# A nanobody against a DUF559 domain-containing protein

A leucine on a helix of the target, a DUF559 domain-containing protein, lies beneath a cluster of the starting nanobody's hydrophobic side chains. The site runs along that helix and onto a neighboring strand. All structures and outcomes here are computed predictions, untested by experiment.

Target: MKKPLRKYAQARRMRQEMTSPEVRLWSRIKAQERLHFRKQHPVGPYIADFYCAAAKLIIEVDGQVHGTGDIPERDQRRDAWLMSQGYHVHRIPGFEIMAEPDEIALGVITLAESMITK

Starting nanobody: QVQLQESGGGLVQPGGSLRLSCAASGFTGPIILMSWVRQAPGEGREWVSYIIIPNGDIYYADSVKGRFTIARDNVKNTLYLLMDSLKSDDTAVYYCARGYLESPSGYGPRVRFVWGQGTQVTVSS

Backbone model:
């Protein structure tokens, strides 16, 4: 048995949280009280990374490979279907979140608020 | 093409007051956020206050609530930060930042930020 296994696993999880754009974004958008976001939320045949029901806003975090601005064909079909159902889809390259997590999170919150009809 | 210019920083004693201004010039596009951000030496950036333009909601960081007031003048295209009861912990470079709505090809709507150059606020006895 490896010792101390619990300390090693805890340190590895902390490193993953520091290097994960999904974790950086989620920790910030869940911390505010004005809007309710859900993570890994089913929407039809798909699962959204993050979702704000009040704004019908879906947030998708793209991996490092998609940071070039290219959108795979399957993602284009998924986004088109979601938009046809009345959802707004906001796709964010993960490297942008890693570089400026506070700025991106505030942009997401602001975008969601701008979509809510009063 | 958008330029943001902060002014009104300076040296002030604890308990003092300052008014920061942020004037915008050039093409601005659809604005959905106006904000003030500060950065002290050796620290990360802290969003101290912002206005969400479509609905007018205002946010203040806990560290400045009750002491700072954000305001805008739409005619002059200027954002203000009125700072009262200043403390040494408020010493920082203060930046204004505006969020613009854009829809880049293939990505749907997003917010793009434009930043000013910053103005120094120093609170010292």
């Amino acid at each position: 048995m490896k010792k101390p296994l619990r300390k090693y696993a805890q340190a590895r999880r902390m490193r993953q949280e520091m290097t994960s754009p999904e974790v950086r974004l989620w920790s910030r958008i869940k911390a505010q009280e004005r809007l309710h976001f859900r993570k890994q939320h089913p929407v039809g045949p798909y699962i959204a990374d993050f979702y704000c029901a009040a704004a019908k806003l879906i947030i998708e975090v793209d991996g490092q490979v998609h940071g070039t601005g290219d959108i795979p064909e399957r993602d284009q079909r998924r986004d088109a279907w979601l938009m046809s159902q009345g959802y707004h889809v906001h796709r964010i390259p993960g490297f942008e979140i890693m570089a400026e997590p506070d700025e991106i999170a505030l942009g997401v919150i602001t975008l969601a608020e701008s979509m809510i009809t009063k | 093409q958008v330029q943001l210019q902060e002014s009104g920083g300076g040296l002030v004693q604890p308990g003092g007051s300052l008014r920061l201004s942020c004037a915008a010039s050039g093409f601005t596009g659809p604005i959905i956020l106006m904000s003030w951000v500060r950065q002290a030496p050796g620290e990360g950036r802290e969003w101290v206050s912002y206005i969400i333009i479509p609905n007018g909601d205002i946010y203040y960081a806990d560290s400045v609530k009750g002491r700072f007031t954000i305001a805008r003048d739409n005619v002059k295209n200027t954002l203000y930060l009125l700072m009262d009861s200043l403390k040494s912990d408020d010493t920082a470079v203060y930046y204004c930042a505006r969020g613009y709505l854009e829809s880049p090809s293939g990505y749907g709507p997003r917010v793009r930020f434009v930043w000013g150059q910053g103005t120094q606020v120093t609170v010292s006895s």

Numbering is sequential along each chain and follows no antibody scheme. The leucine is target Leu106, covered by binder Leu33, Trp47, Tyr50 and Phe113. The binder's framework Arg45 pairs with target Glu100, while CDR3 reaches target His90 and Arg91 on the strand. Each mutant is compared with the baseline, the best design so far.

## G108E+P109L

Introduce G108E+P109L and predicted binding improves, making this the baseline. In CDR3, Gly108 only grazes target Val89, whereas Glu108 forms a salt bridge with target Arg91, despite lying near target Asp79. Leu109 keeps proline's contact with target Leu111 and adds backbone hydrogen bonds to target Val89 and Arg91. Replacing proline frees a backbone NH, which plausibly helps strand pairing, though neither change is tested alone.

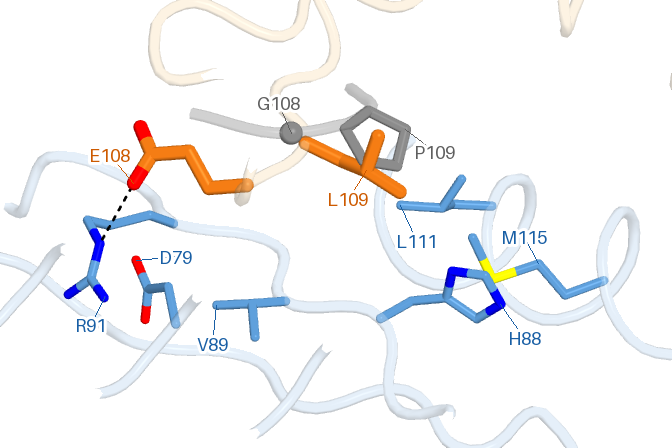
G108E+P109L, with old side chains gray, new ones orange, and target residues including Asp79, Val89, Arg91 and Leu111 blue. The close-ups each come from a single predicted structure, whose polar contacts are dashed; some don't hold up in repeat predictions, and the text doesn't count them.

## E108L+V111G

Should E108L+V111G be made, recognition is expected to deteriorate sharply. The mutant has no reliable placement. Leucine cannot replace Glu108's salt bridge to target Arg91, and glycine lacks the side chain that Val111 rests against target His90 and Leu111. Either loss could be responsible.

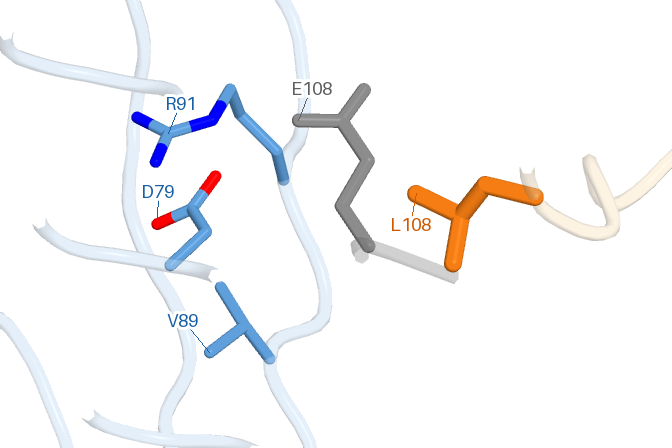
E108L laid onto the baseline's pose, near target Asp79, Val89 and Arg91.

## P54S+R110W

P54S+R110W likely makes a far looser binder, and its modelled position is uncertain. In the baseline, CDR2's Pro54 touches target Ser114, while CDR3's Arg110 only skims target Asp62, His90, Arg91 and Pro93. Bulky tryptophan may suit this largely polar patch poorly, but such light contacts explain little.

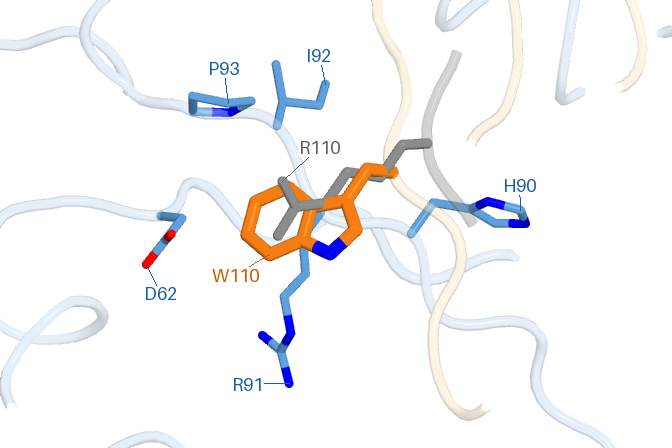
R110W beside target Asp62, His90, Arg91 and Pro93.

## R110I+R112G

With R110I+R112G in place, predicted binding falls steeply, and no dependable pose emerges. CDR3 gives up both the lightly engaged Arg110 and Arg112, which pairs with target Glu96 in the baseline. Lost charge attraction or a floppier loop could account for it.

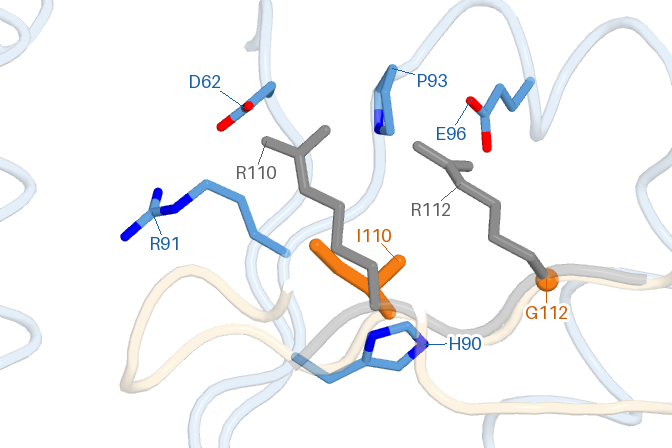
R110I+R112G laid onto the baseline's pose, near target Asp62, His90 and Glu96.

## P30E+P54S

In the prediction, P30E+P54S appears to boost binding, and both changes join the baseline. Pro30 in CDR1 has no steady partner, but Glu30 forms a salt bridge with target Lys118, just past the helix. Ser54 keeps the contact with target Ser114 and adds target Thr117. Serine is evidently acceptable here, which points to R110W as the earlier problem.

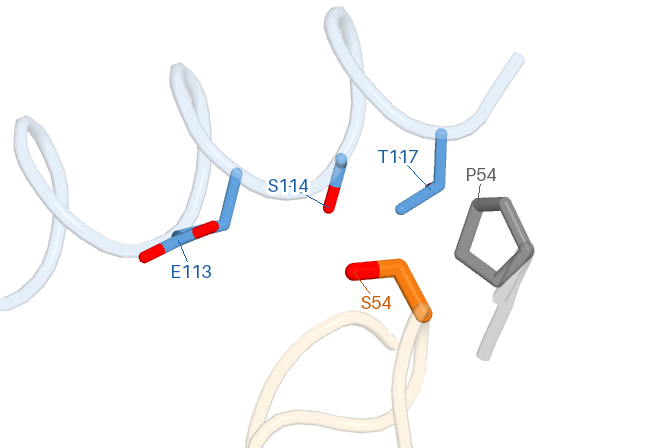
P54S beside target Glu113, Ser114 and Thr117.

## Y107D+R110K

Introduce Y107D+R110K and the result is a large decline in computed binding. CDR3's Tyr107 lies across target Asp79, Ala80 and Met83; Asp107 retains only Met83, and binder Glu108 loses its salt bridge. A short acid near target Asp79 probably sacrifices packing and adds repulsion. Binder Lys110, like the arginine before it, makes little contact.

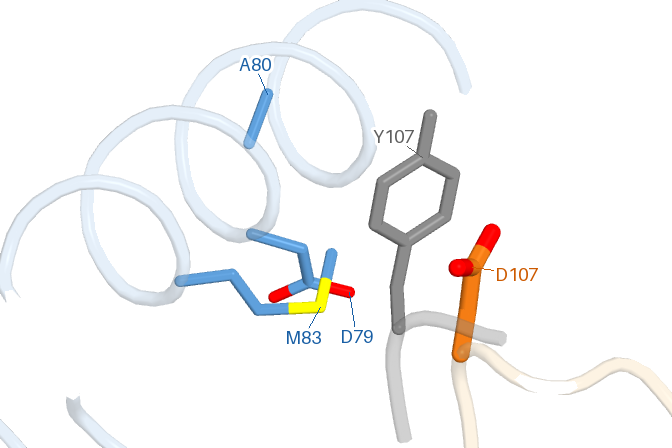
Y107D beside target Asp79, Ala80 and Met83.

## G106A+Y107I

Should G106A+Y107I be made, recognition is predicted to improve, and this becomes the baseline. Ile107 keeps target Asp79 and Met83, gains target Leu82, His88 and Val89, and forms a backbone hydrogen bond with Val89. A branched hydrophobe seems to suit this groove between helix and strand. Binder Glu108 also no longer sits near target Asp79. Ala106, like glycine, hardly meets the target, but may shape the loop.

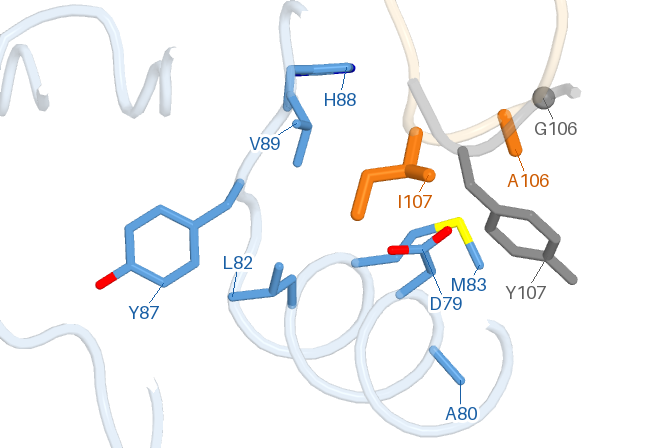
G106A+Y107I among target Asp79, Leu82, Met83, His88 and Val89.

## I32Y+Y50T

I32Y+Y50T likely loosens binding greatly, leaving no trustworthy modelled pose. In the baseline, CDR1's Ile32 rests on target Thr110 and CDR2's Tyr50 on target Leu106. Enlarging the first may crowd the helix, while shrinking the second may uncover the leucine.

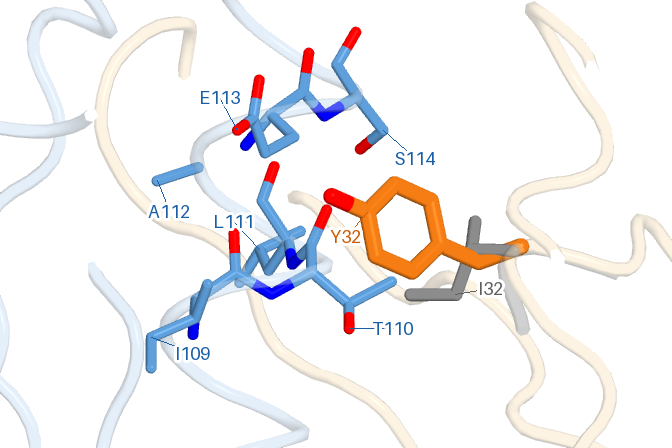
I32Y laid onto the baseline's pose, near target Thr110, Leu111 and Ser114.

## L109Q+V111N

With L109Q+V111N in place, predicted binding drops heavily and the placement becomes uncertain. Binder Leu109 and Val111 together cover target His88, Gly107, Leu111 and Met115. Polar amides on this mostly nonpolar surface would probably shed water without finding enough hydrogen bonds in return.

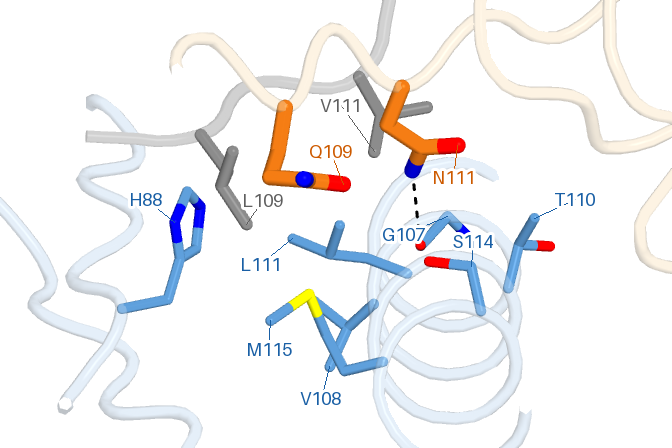
L109Q+V111N near target His88, Gly107, Leu111 and Met115.

## Y50H+S54T

As modelled, Y50H+S54T appears to compromise binding severely. His50 still meets target Leu106, and Thr54 keeps target Ser114 while trading Thr117 for Lys118. Other contacts shift, and the binder's framework Trp115 loses its hydrogen bond to target Glu103. The smaller, more polar histidine may cover the leucine less well, though threonine could contribute.

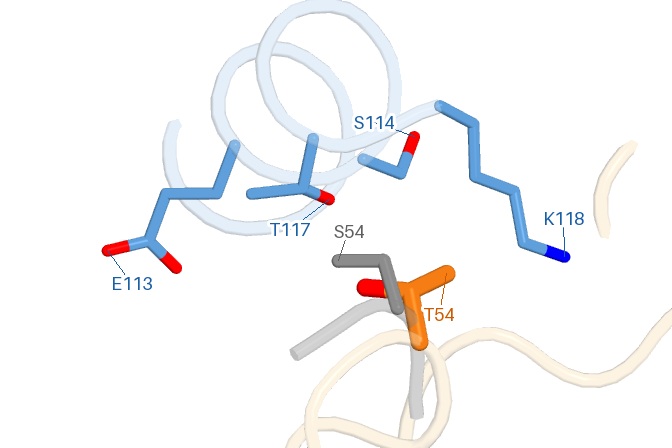
S54T beside target Ser114, Thr117 and Lys118.

## I107Q+V111H

Introduce I107Q+V111H and expected binding declines sharply, with no reliable pose. Glutamine puts a polar group where Ile107 meets target Leu82 and Met83. Histidine may be too large and polar for Val111's place against target Gly107 and Leu111.

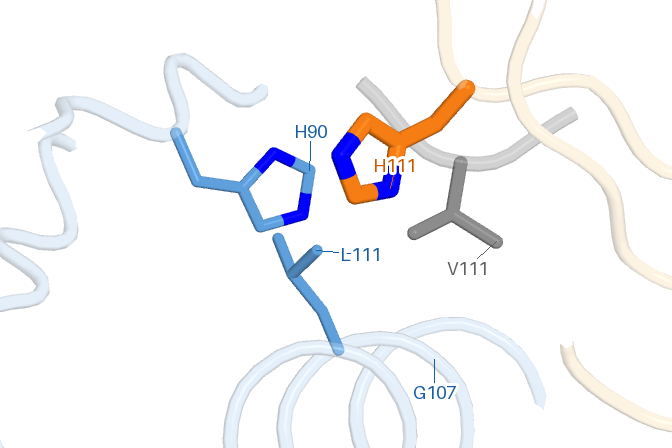
V111H laid onto the baseline's pose, near target His90, Gly107 and Leu111.

## S54G+I107L

Should S54G+I107L be made, predicted recognition continues about unaltered, so the baseline stays. Leu107 loses target His88 but preserves the other groove contacts and the backbone bond, suggesting that a similar aliphatic side chain serves. Gly54 gives up target Ser114 and only brushes Thr117, while binder Ile32 picks up Ser114.

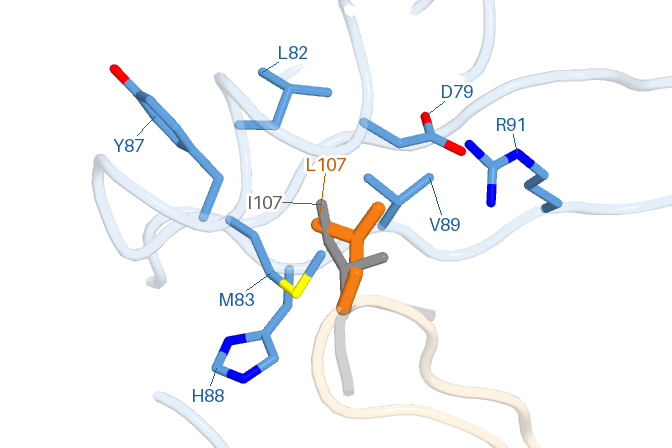
I107L among target Asp79, Leu82, Met83, His88 and Val89.

## I107R+E108R

I107R+E108R is predicted to make a much looser binder. Arg107 keeps the backbone bond but leaves target Asp79 and Leu82 for Gly86 and Tyr87. At binder position 108, a salt bridge to target Asp79 replaces the one to Arg91. The new pairing apparently cannot make up for the lost groove packing and original bridge.

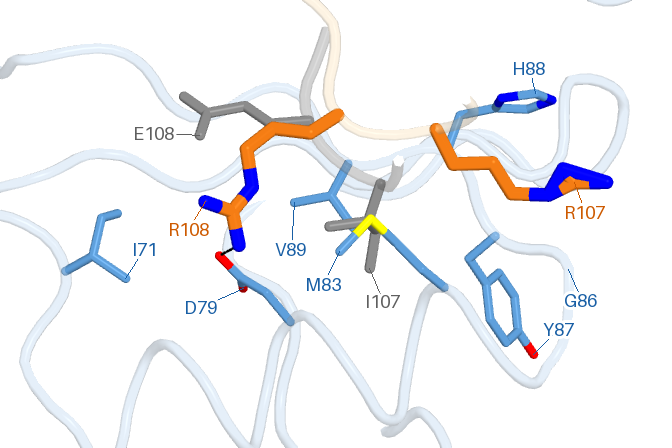
I107R+E108R near target Asp79, Met83, Gly86 and Tyr87.

## Y50L+S54G

With Y50L+S54G in place, computed binding falls a long way. Leu50 still touches target Leu106, Gly54 makes little contact, and binder Trp115 loses its hydrogen bond. Both Gly54 and that loss also occur in the neutral S54G+I107L, so Y50L is the likelier cause, perhaps through losing the broad aromatic face.

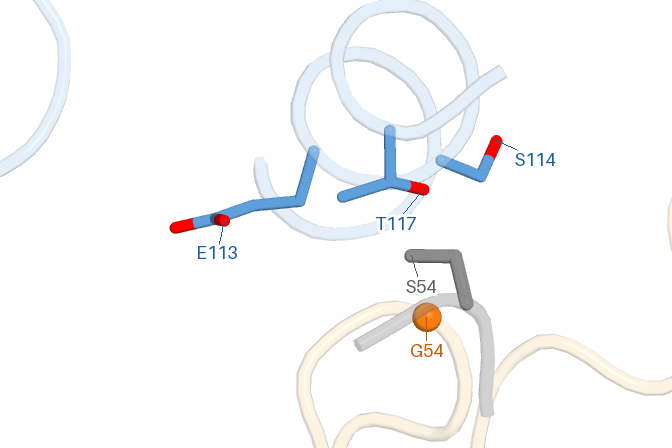
S54G beside target Glu113, Ser114 and Thr117.

## S54K+L109W

In the model, S54K+L109W appears to weaken binding. Trp109 keeps leucine's contacts and adds a hydrogen bond to target His88; Lys54 leaves target Thr117 and bonds to the backbone of Ser114. However, binder Glu30 loses target Lys118, and binder Ile107 loses target His88. Lysine's charge and tryptophan's bulk may each disturb their neighbors.

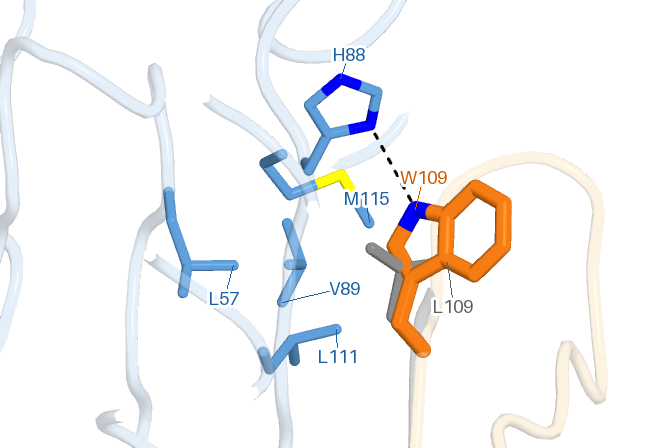
L109W among target Leu57, His88, Leu111 and Met115.

## I107Y+L109I

Introduce I107Y+L109I and predicted binding declines. Both binder positions keep their partners and backbone bonds, while Tyr107 adds target Tyr87 and Ile109 adds target Leu57. Binder Trp115 loses its hydrogen bond, as it does in the neutral mutant. The contacts do not explain this result.

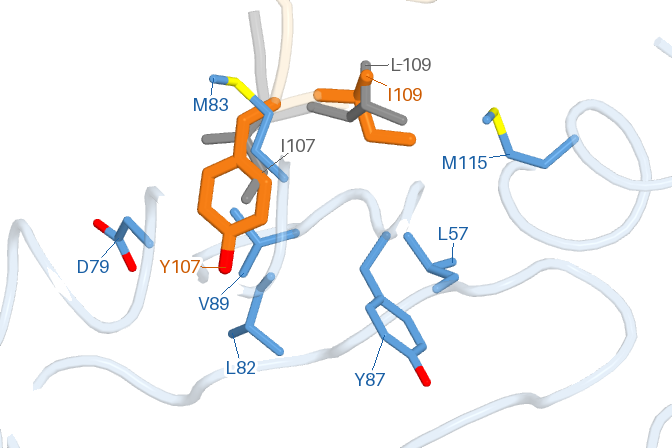
I107Y+L109I among target Leu57, Leu82, Met83, Tyr87 and Met115.

## P30E+P54S+G106A+Y107I+G108E+P109L

The best design carries G108E+P109L, P30E+P54S and G106A+Y107I. It is predicted to bind far better than the start, with a confidently modelled interface.

Final nanobody: QVQLQESGGGLVQPGGSLRLSCAASGFTGEIILMSWVRQAPGEGREWVSYIIISNGDIYYADSVKGRFTIARDNVKNTLYLLMDSLKSDDTAVYYCARGYLESPSAIELRVRFVWGQGTQVTVSS

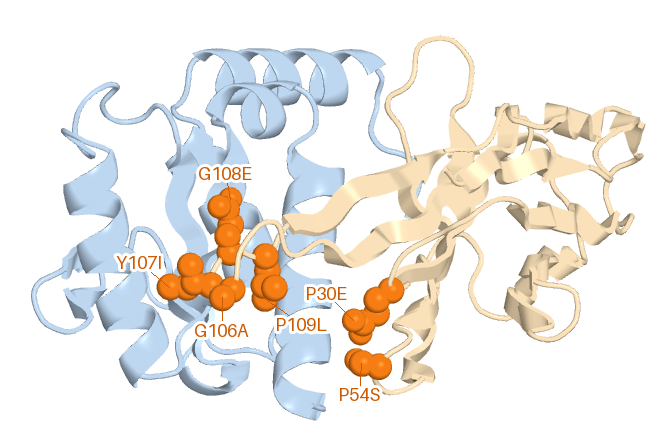
The whole final complex, target pale blue and binder pale orange, with changed side chains as orange spheres.

## What this target wants

The predictions favor a CDR3 that pairs its backbone with the target strand at Val89 and His90 and presents medium-sized aliphatic side chains. Binder position 107 takes isoleucine or leucine against target Leu82 and Met83, while binder Leu109 and Val111 cover the patch around target Leu111. Over target Leu106 they favor binder Tyr50, alongside the unvaried Leu33 and Trp47.

They also favor acids at binder positions 108 and 30, facing target Arg91 and Lys118, and a small residue such as serine at binder position 54. Because the changes come in pairs, these individual preferences remain inferences.

The predictions disfavor polar or charged side chains at binder positions 107, 109 and 111, tryptophan or isoleucine at 109, and the replacements tried for Tyr50. Binder Arg110 and Arg112 are safest kept, since every mutant altering them is predicted to bind far worse. Extra contacts alone do not signal better predicted binding.